# Side-chain swaps in a minibinder against an F-BAR protein

The target was an F-BAR domain-containing protein from Euteleostomi, and the sequence used may represent just one domain of it.

Target sequence: MSTPSRFKKDKEIIAEYESQVKEIRAQLVEQQKCLEQQTEMRVQLLQDLQDFFRKKAEIETEYSRNLEKLAERFMAKTRSTKDHQQYKKDQNLLSPVNCWYLLLNQVRRESKDHATLSDIYLNNVIMRFMQISEDSTRMFKKVCAIIPSRVCLPVTTCP

Starting sequence of the 83-residue minibinder: GGRKQRKFKRAARIILRRGGARGLRLYRFAAAILDLVFDDTGDDDGEDAIRFAFEFVLKLARRVFKSEEELREAEEILREAAS

Co-folded model of the target and the binder:
Amino acid sequence: MSTPSRFKKDKEIIAEYESQVKEIRAQLVEQQKCLEQQTEMRVQLLQDLQDFFRKKAEIETEYSRNLEKLAERFMAKTRSTKDHQQYKKDQNLLSPVNCWYLLLNQVRRESKDHATLSDIYLNNVIMRFMQISEDSTRMFKKVCAIIPSRVCLPVTTCP
Amino acid sequence: GGRKQRKFKRAARIILRRGGARGLRLYRFAAAILDLVFDDTGDDDGEDAIRFAFEFVLKLARRVFKSEEELREAEEILREAAS
């Protein structure tokens, strides 16, 4: 008779403790689920960005190559004609032939600009998105390893 | 939103606006990419993000400017943002 009240209090304390541990465990599982969903959304966005810029780099490279071929074709044609010979003798910087050479050189500069842009997409932008994606996945895995350890506390099995 | 994100966006604006309408278009592109690289999940100005921002904006500046002096000025501005 001296211990019935004490046994009830101990049992109630243990039950309250187990309830608190159960609630904390449920919160950690929900937080892990939320983090997983955020990581998956971010990785998918980064994959789409990589795919987009990869295709854009292909477009820029093809455009650059076509501009270079165009400028080369007409530069070679112009060097071999009477107009080229007249341009050298005249040395008139505003002559139609000189303006034509300026236009062809501008096309060559434009070609190089687009080749540079393709390089920026492939070697800077895409590489950074890939790195961020890998870092995001690695961080999620680290947190998941820590969270399960904390959830497995030995407090819930008290006799 | 970290401090380095704001510093590099400011640097990009200072550098690229000197290139007129083309420079402003490149600035808008740069700002969008920097916002994605310095996402708002962390305030960490990690070395990798800083290195990317420096190289990325400098490559864009080379699209806008031909003179070595202008490019050296751009590099100095970027070094200040990275510090």

The site was a helical surface formed by two stretches of the target, roughly Arg42 to Lys56 and Arg109 to Ile132, where leucines, isoleucines and aromatic rings lay among charged side chains. The binder met it with its second and third helices. All structures and binding outcomes here were computed predictions, with nothing measured. Each variant was made from the current lead, the best design up to that point, and compared with it.

## 1. K59I

Lys59, on binder helix 3, formed a salt bridge with target Asp119, lay against Ile120 and Asn124, and hydrogen-bonded to that asparagine. With isoleucine in its place, the design was predicted to bind worse, and the lysine stayed. The variant could not be placed reliably on the target, but a short, branched hydrocarbon would presumably have forfeited the lysine's polar interactions.

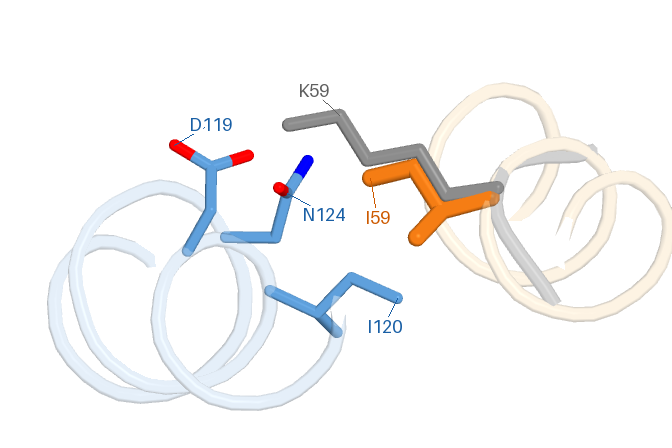
K59I laid onto the earlier design's pose, with the old side chain gray, the new one orange, and target Asp119, Ile120 and Asn124 blue. These views use one predicted model apiece and draw its polar contacts as dashes; the text follows the consensus of the predictions, so the two can differ.

## 2. D40F

Asp40, on binder helix 2, had no consistent partner on the target. Computed binding went up sharply with phenylalanine, and this variant became the current lead.

The ring settled among target Arg42, Leu45, Leu46, Leu49 and Ile132, and the residue also made a backbone hydrogen bond to Arg42. The gain could have come from the added packing, or from removing a carboxylate that was costly to hold beside such a greasy patch. This swap alone could not separate the two.

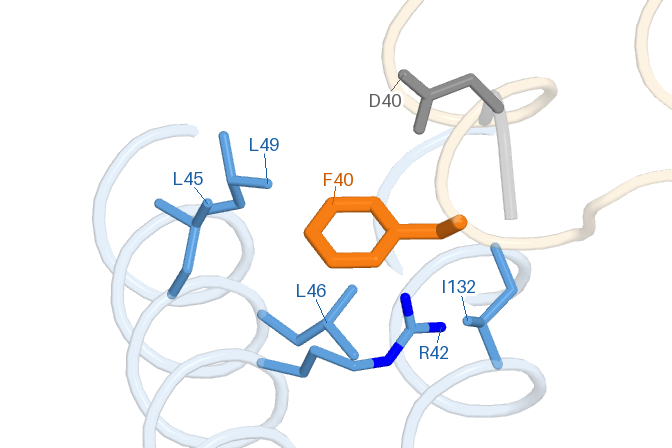
D40F with the old binder laid onto the new pose, beside target Arg42, Leu45, Leu46, Leu49 and Ile132.

## 3. V37Y/F52T

Val37 on binder helix 2 rested against target Arg128 and Ile132, while Phe52 on helix 3 covered target Asn124 and Arg128. Swapping both was predicted to be severely damaging, and the pair was dropped.

No dependable arrangement of the complex emerged. Tyrosine may have been too large for the valine's space, and threonine too small to replace an aromatic ring, but either swap or both could have been responsible.

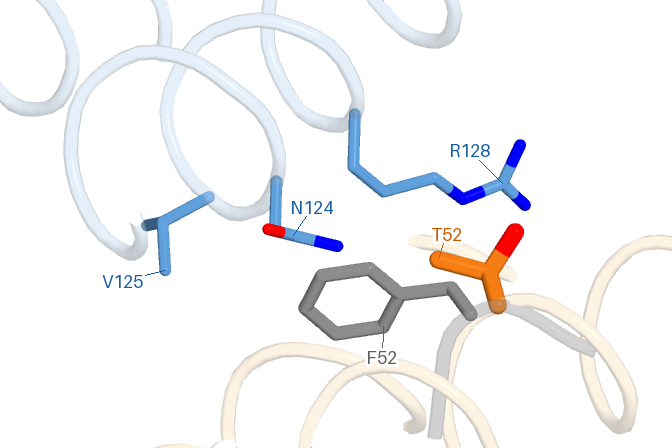
F52T laid onto the earlier design's pose, with target Asn124, Val125 and Arg128.

## 4. E55D

Glu55, on binder helix 3, only grazed target Asn124. Shortening it to aspartate was predicted to be tolerated, with no real gain, so the current lead stood. The aspartate brushed the same residue just as lightly. With the charge preserved and so little contact, there was probably not much to disturb.

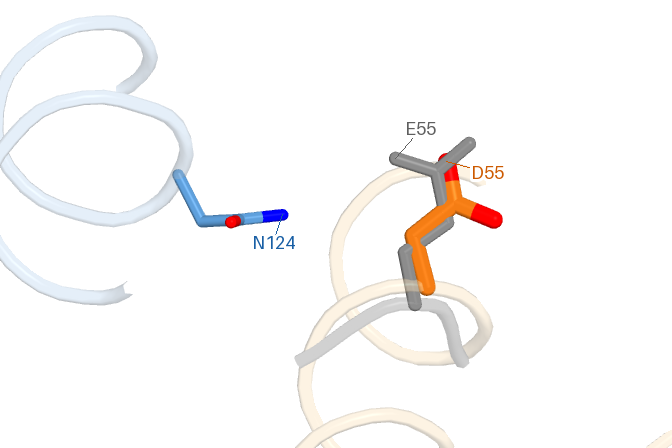
E55D beside target Asn124.

## 5. T41R

Thr41, on binder helix 2, hydrogen-bonded to target Arg128 in the current lead. Arginine here was expected to reduce affinity and was not kept. The hydrogen bond disappeared, and the new positive charge sat close to that of Arg128. Trading a favorable polar contact for repulsion was the likely cost.

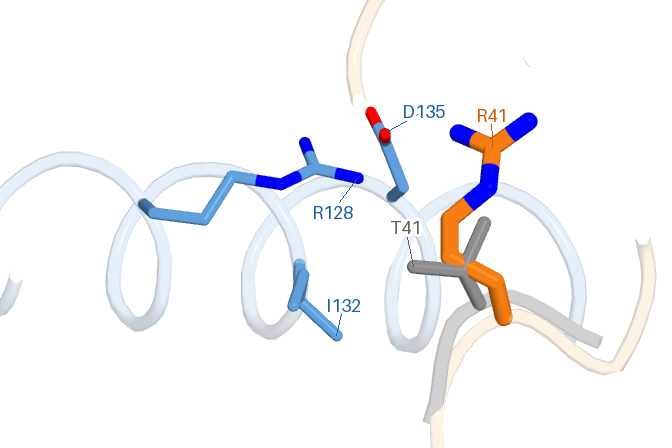
T41R with target Arg128, Ile132 and Asp135.

## 6. F29E

Phe29, on binder helix 2, leaned against the rings of target Phe53 and Tyr121. The glutamate variant was predicted to bind better and became the current lead, now carrying D40F/F29E.

Glu29 formed a salt bridge with target Lys56 and a hydrogen bond to Tyr121. With an amine and a hydroxyl within reach, this spot apparently suited a polar side chain despite its aromatic neighbors. Elsewhere, binder Ile33 reached target Tyr121 and binder Arg22 moved against the like-charged target Arg109, while the binder's Lys59 and Arg63 each gave up some contact.

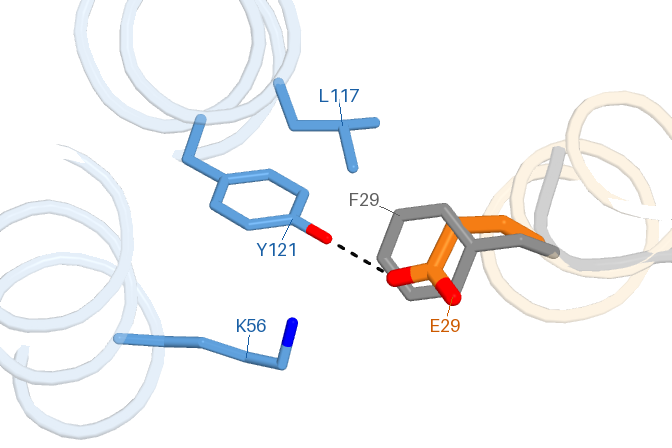
F29E with the old binder laid onto the new pose, near target Lys56, Leu117 and Tyr121.

## 7. D44L

Asp44 lay in the binder loop between helices 2 and 3, with no lasting hold on the target. Leucine left computed binding about where it was, and the swap was set aside. It found no partner either, although binder Leu26 now touched target Asp113. A hydrophobic side chain presumably offered little with no surface to bury against.

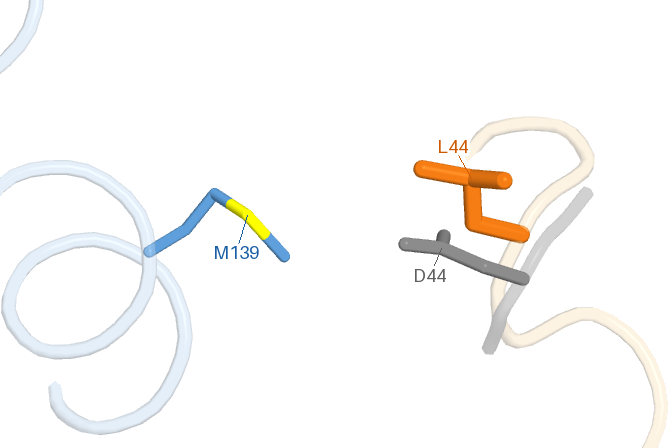
D44L shown with target Met139.

## 8. I33Q/R63A

Ile33, on binder helix 2, nestled among target Phe53, Tyr121 and Val125. Arg63, on binder helix 3, formed a salt bridge with target Asp113, hydrogen-bonded to the backbone of Arg109, and lay along Lys112 and Thr116. The double swap was expected to hurt badly, and the current lead was retained.

Gln33 kept the isoleucine's neighbors, which put a polar amide in largely hydrophobic surroundings. Ala63 reached only target Thr116, and binder Glu29 lost its polar links to target Lys56 and Tyr121. Burying the amide was a plausible penalty, though its share could not be separated from that of trimming the arginine.

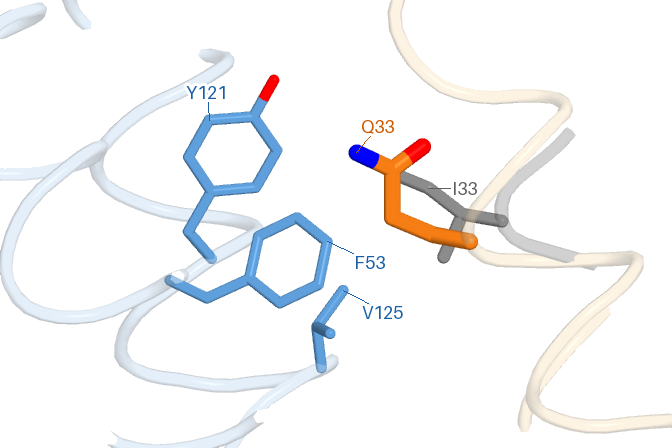
I33Q among target Phe53, Tyr121 and Val125.

## 9. I33E

Here binder Ile33 was swapped alone, from the same seat against target Phe53, Tyr121 and Val125. Computed binding went down steeply with glutamate, so isoleucine remained. The modelled complex was too uncertain to read for contacts. Most likely, a carboxylate could not recover the cost of shedding its water among those rings and methyl groups.

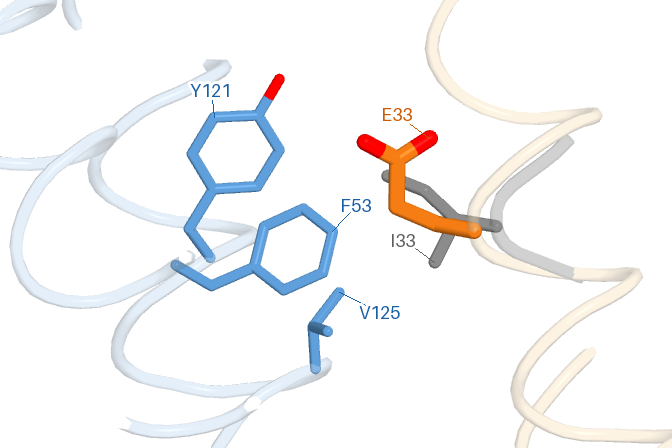
I33E with target Phe53, Tyr121 and Val125.

## 10. E29N/A49D

Binder Glu29 held target Lys56 by a salt bridge and Tyr121 by a hydrogen bond, whereas Ala49, on binder helix 3, scarcely reached target Arg128. Together the swaps were predicted to be neutral, and neither was carried forward.

Asn29 made no persistent contact, while Asp49 formed a salt bridge with target Arg128. Binder Thr41 lost its hydrogen bond to that arginine and leaned on target Ile132 instead. The new ion pair may have offset the lost one, or the Glu29 contacts may have mattered less than simply having a polar residue there.

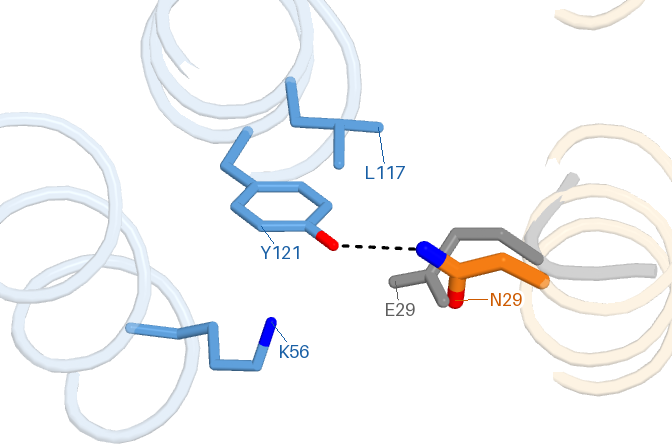
E29N near target Lys56, Leu117 and Tyr121.

## 11. D45Y/R63E

Asp45, in the binder loop, paired with target Arg128 but also sat near the like-charged target Asp135. Binder Arg63 engaged target Arg109, Lys112, Asp113 and Thr116. This variant was predicted to bind about as well as the current lead, which it did not replace.

Tyr45 found no stable partner, and Glu63 touched target Thr116 with its charge close to Asp113. Among other shifts, binder Arg22 left target Arg109 for Asp113. Relief of some repulsions may have balanced the losses, but the contacts gave no clear explanation. Tolerance of a charge reversal did suggest that the Arg63 salt bridge was dispensable.

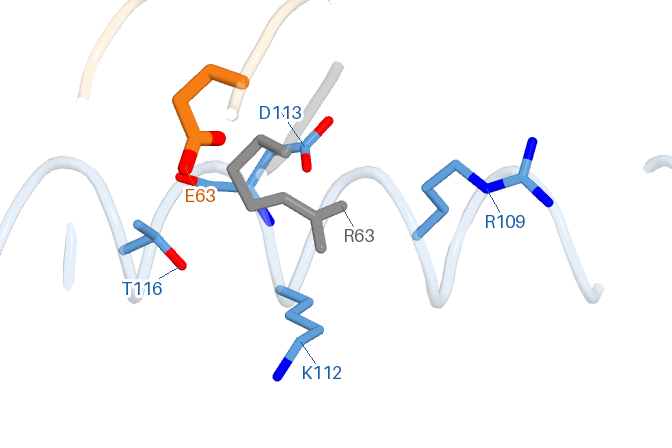
R63E with target Arg109, Lys112, Asp113 and Thr116.

## 12. I33F

This swap put an aromatic ring where binder Ile33 met target Phe53, Tyr121 and Val125. It was expected to reduce affinity greatly and was discarded. The variant had no trustworthy placement on the target. Since phenylalanine is also hydrophobic, the likely problem was shape, with a broad, rigid ring failing to fit a space that accepted isoleucine.

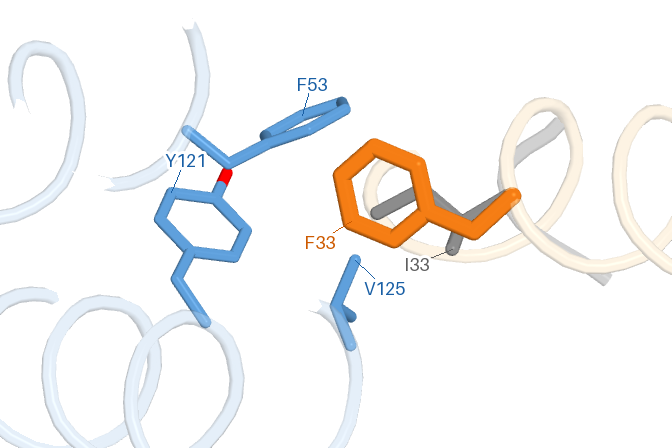
I33F with target Phe53, Tyr121 and Val125.

## 13. G46D/R63L

Gly46, in the binder loop, made no regular contact with the target. Binder Arg63 still bridged to target Asp113 and touched Arg109, Lys112 and Thr116. The pair of swaps was predicted to be advantageous, and both joined D40F/F29E in the current lead.

Asp46 formed a salt bridge with target Arg128, and Leu63 lay against target Asp113, Thr116 and Leu117. Binder Glu29, Asp48 and Lys59 gained packing against target Tyr121, Gln131 and Asn124, respectively. Meanwhile, binder Arg22 moved off target Arg109, and binder Ile33 lost touch with target Tyr121. The new ion pair and the leucine's nonpolar contact were both plausible contributors, but neither was tested alone.

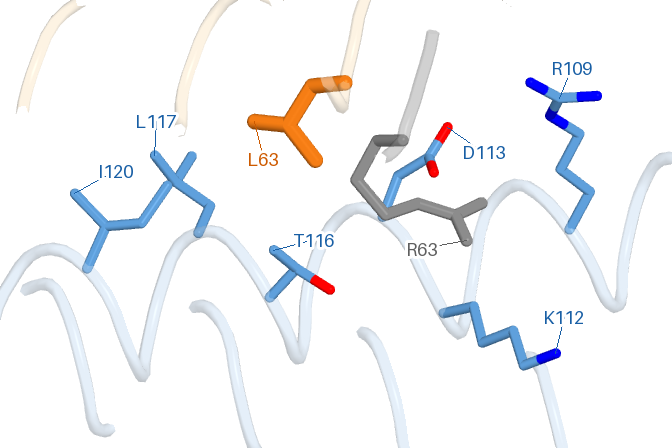
R63L with target Arg109, Lys112, Asp113, Thr116, Leu117 and Ile120.

## 14. R22K

Arg22, on binder helix 2, now hydrogen-bonded to target His114. Lysine was expected neither to help nor to hurt, and arginine stayed. Lys22 formed a salt bridge with target Asp113 instead, while binder Lys66 stopped resting against target Arg109. One polar interaction seemed to have replaced another of similar worth.

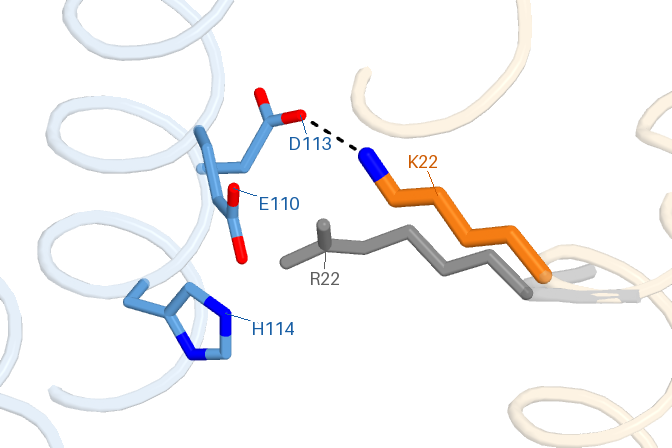
R22K near target Glu110, Asp113 and His114.

## 15. F40N

Binder Phe40 sat among target Arg42, Leu45, Leu46, Leu49 and Ile132, with a backbone hydrogen bond to Arg42. Computed binding hardly moved with asparagine, and the current lead kept its phenylalanine.

Asn40 touched only target Arg42, although binder Val37 picked up contact with target Ile132. Losing so much packing at so little cost suggested that D40F had owed much of its benefit to removing aspartate, since asparagine is similar in size but uncharged. The comparison was imperfect, because other positions had changed in between.

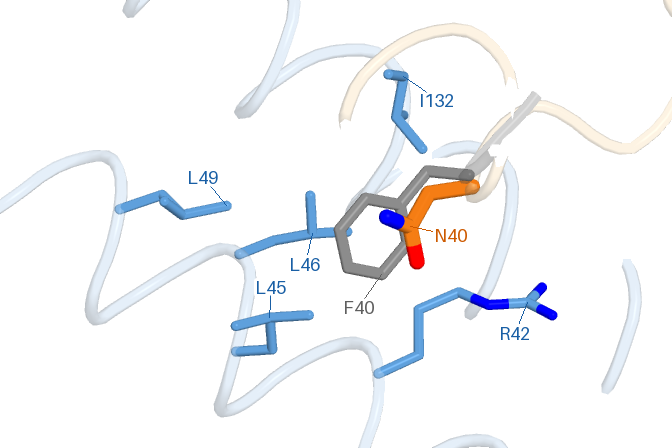
F40N beside target Arg42, Leu45, Leu46, Leu49 and Ile132.

## 16. I33L

In the current lead, binder Ile33 contacted target Phe53 and Val125. Its isomer leucine was predicted to be tolerated without improving matters, and was not adopted. Leu33 kept those neighbors and also reached target Phe129. Set beside the glutamate and phenylalanine results, this pointed to a preference for a medium-sized aliphatic side chain.

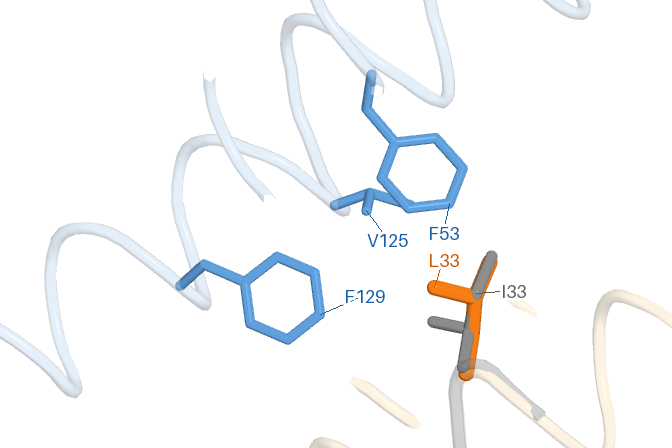
I33L among target Phe53, Val125 and Phe129.

## The final design

The best design overall was variant 13, carrying F29E/D40F/G46D/R63L. It was predicted to bind far better than the starting design, and its interface was modelled with confidence.

Final sequence: GGRKQRKFKRAARIILRRGGARGLRLYREAAAILDLVFDFTGDDDDEDAIRFAFEFVLKLARLVFKSEEELREAEEILREAAS

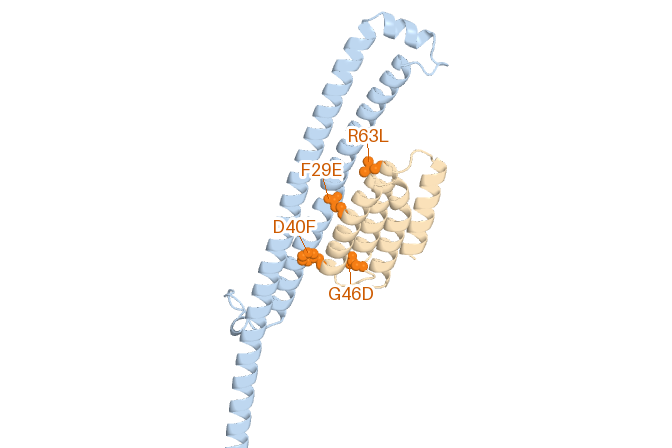
The whole final complex, with the target pale blue, the binder pale orange, and side chains that differ from the start as orange spheres.

## What this target wants from a binder

The predictions favored a hydrophobic center, with binder Ile33, Leu36 and Val37 covering target Leu49, Phe53, Val125 and Phe129, and binder Phe52 and Phe56 lying along the target helix from Ile120 to Arg128. Position 33 accepted isoleucine or leucine but fared very poorly with glutamate or phenylalanine. Val37 and Phe52 were tested only as a pair, whose replacement was costly, and the roles of Leu36 and Phe56 rested on contacts alone.

Around that center, the predictions favored complementary polar groups. Binder Glu29 faced target Lys56 and Tyr121, binder Lys59 reached target Asn124, and binder Thr41 and an acidic loop residue such as Asp46 met target Arg128. Binder position 40 did well with an uncharged residue, either phenylalanine or asparagine. Leucine suited position 63, at least alongside Asp46, and positions 22, 44 and 55 were indifferent to the swaps tried.

The binder features to avoid, by these predictions, were an acid or a bulky ring at 33, aspartate at 40, a positive charge at 41 beside target Arg128, and a short hydrophobic replacement for the lysine at 59.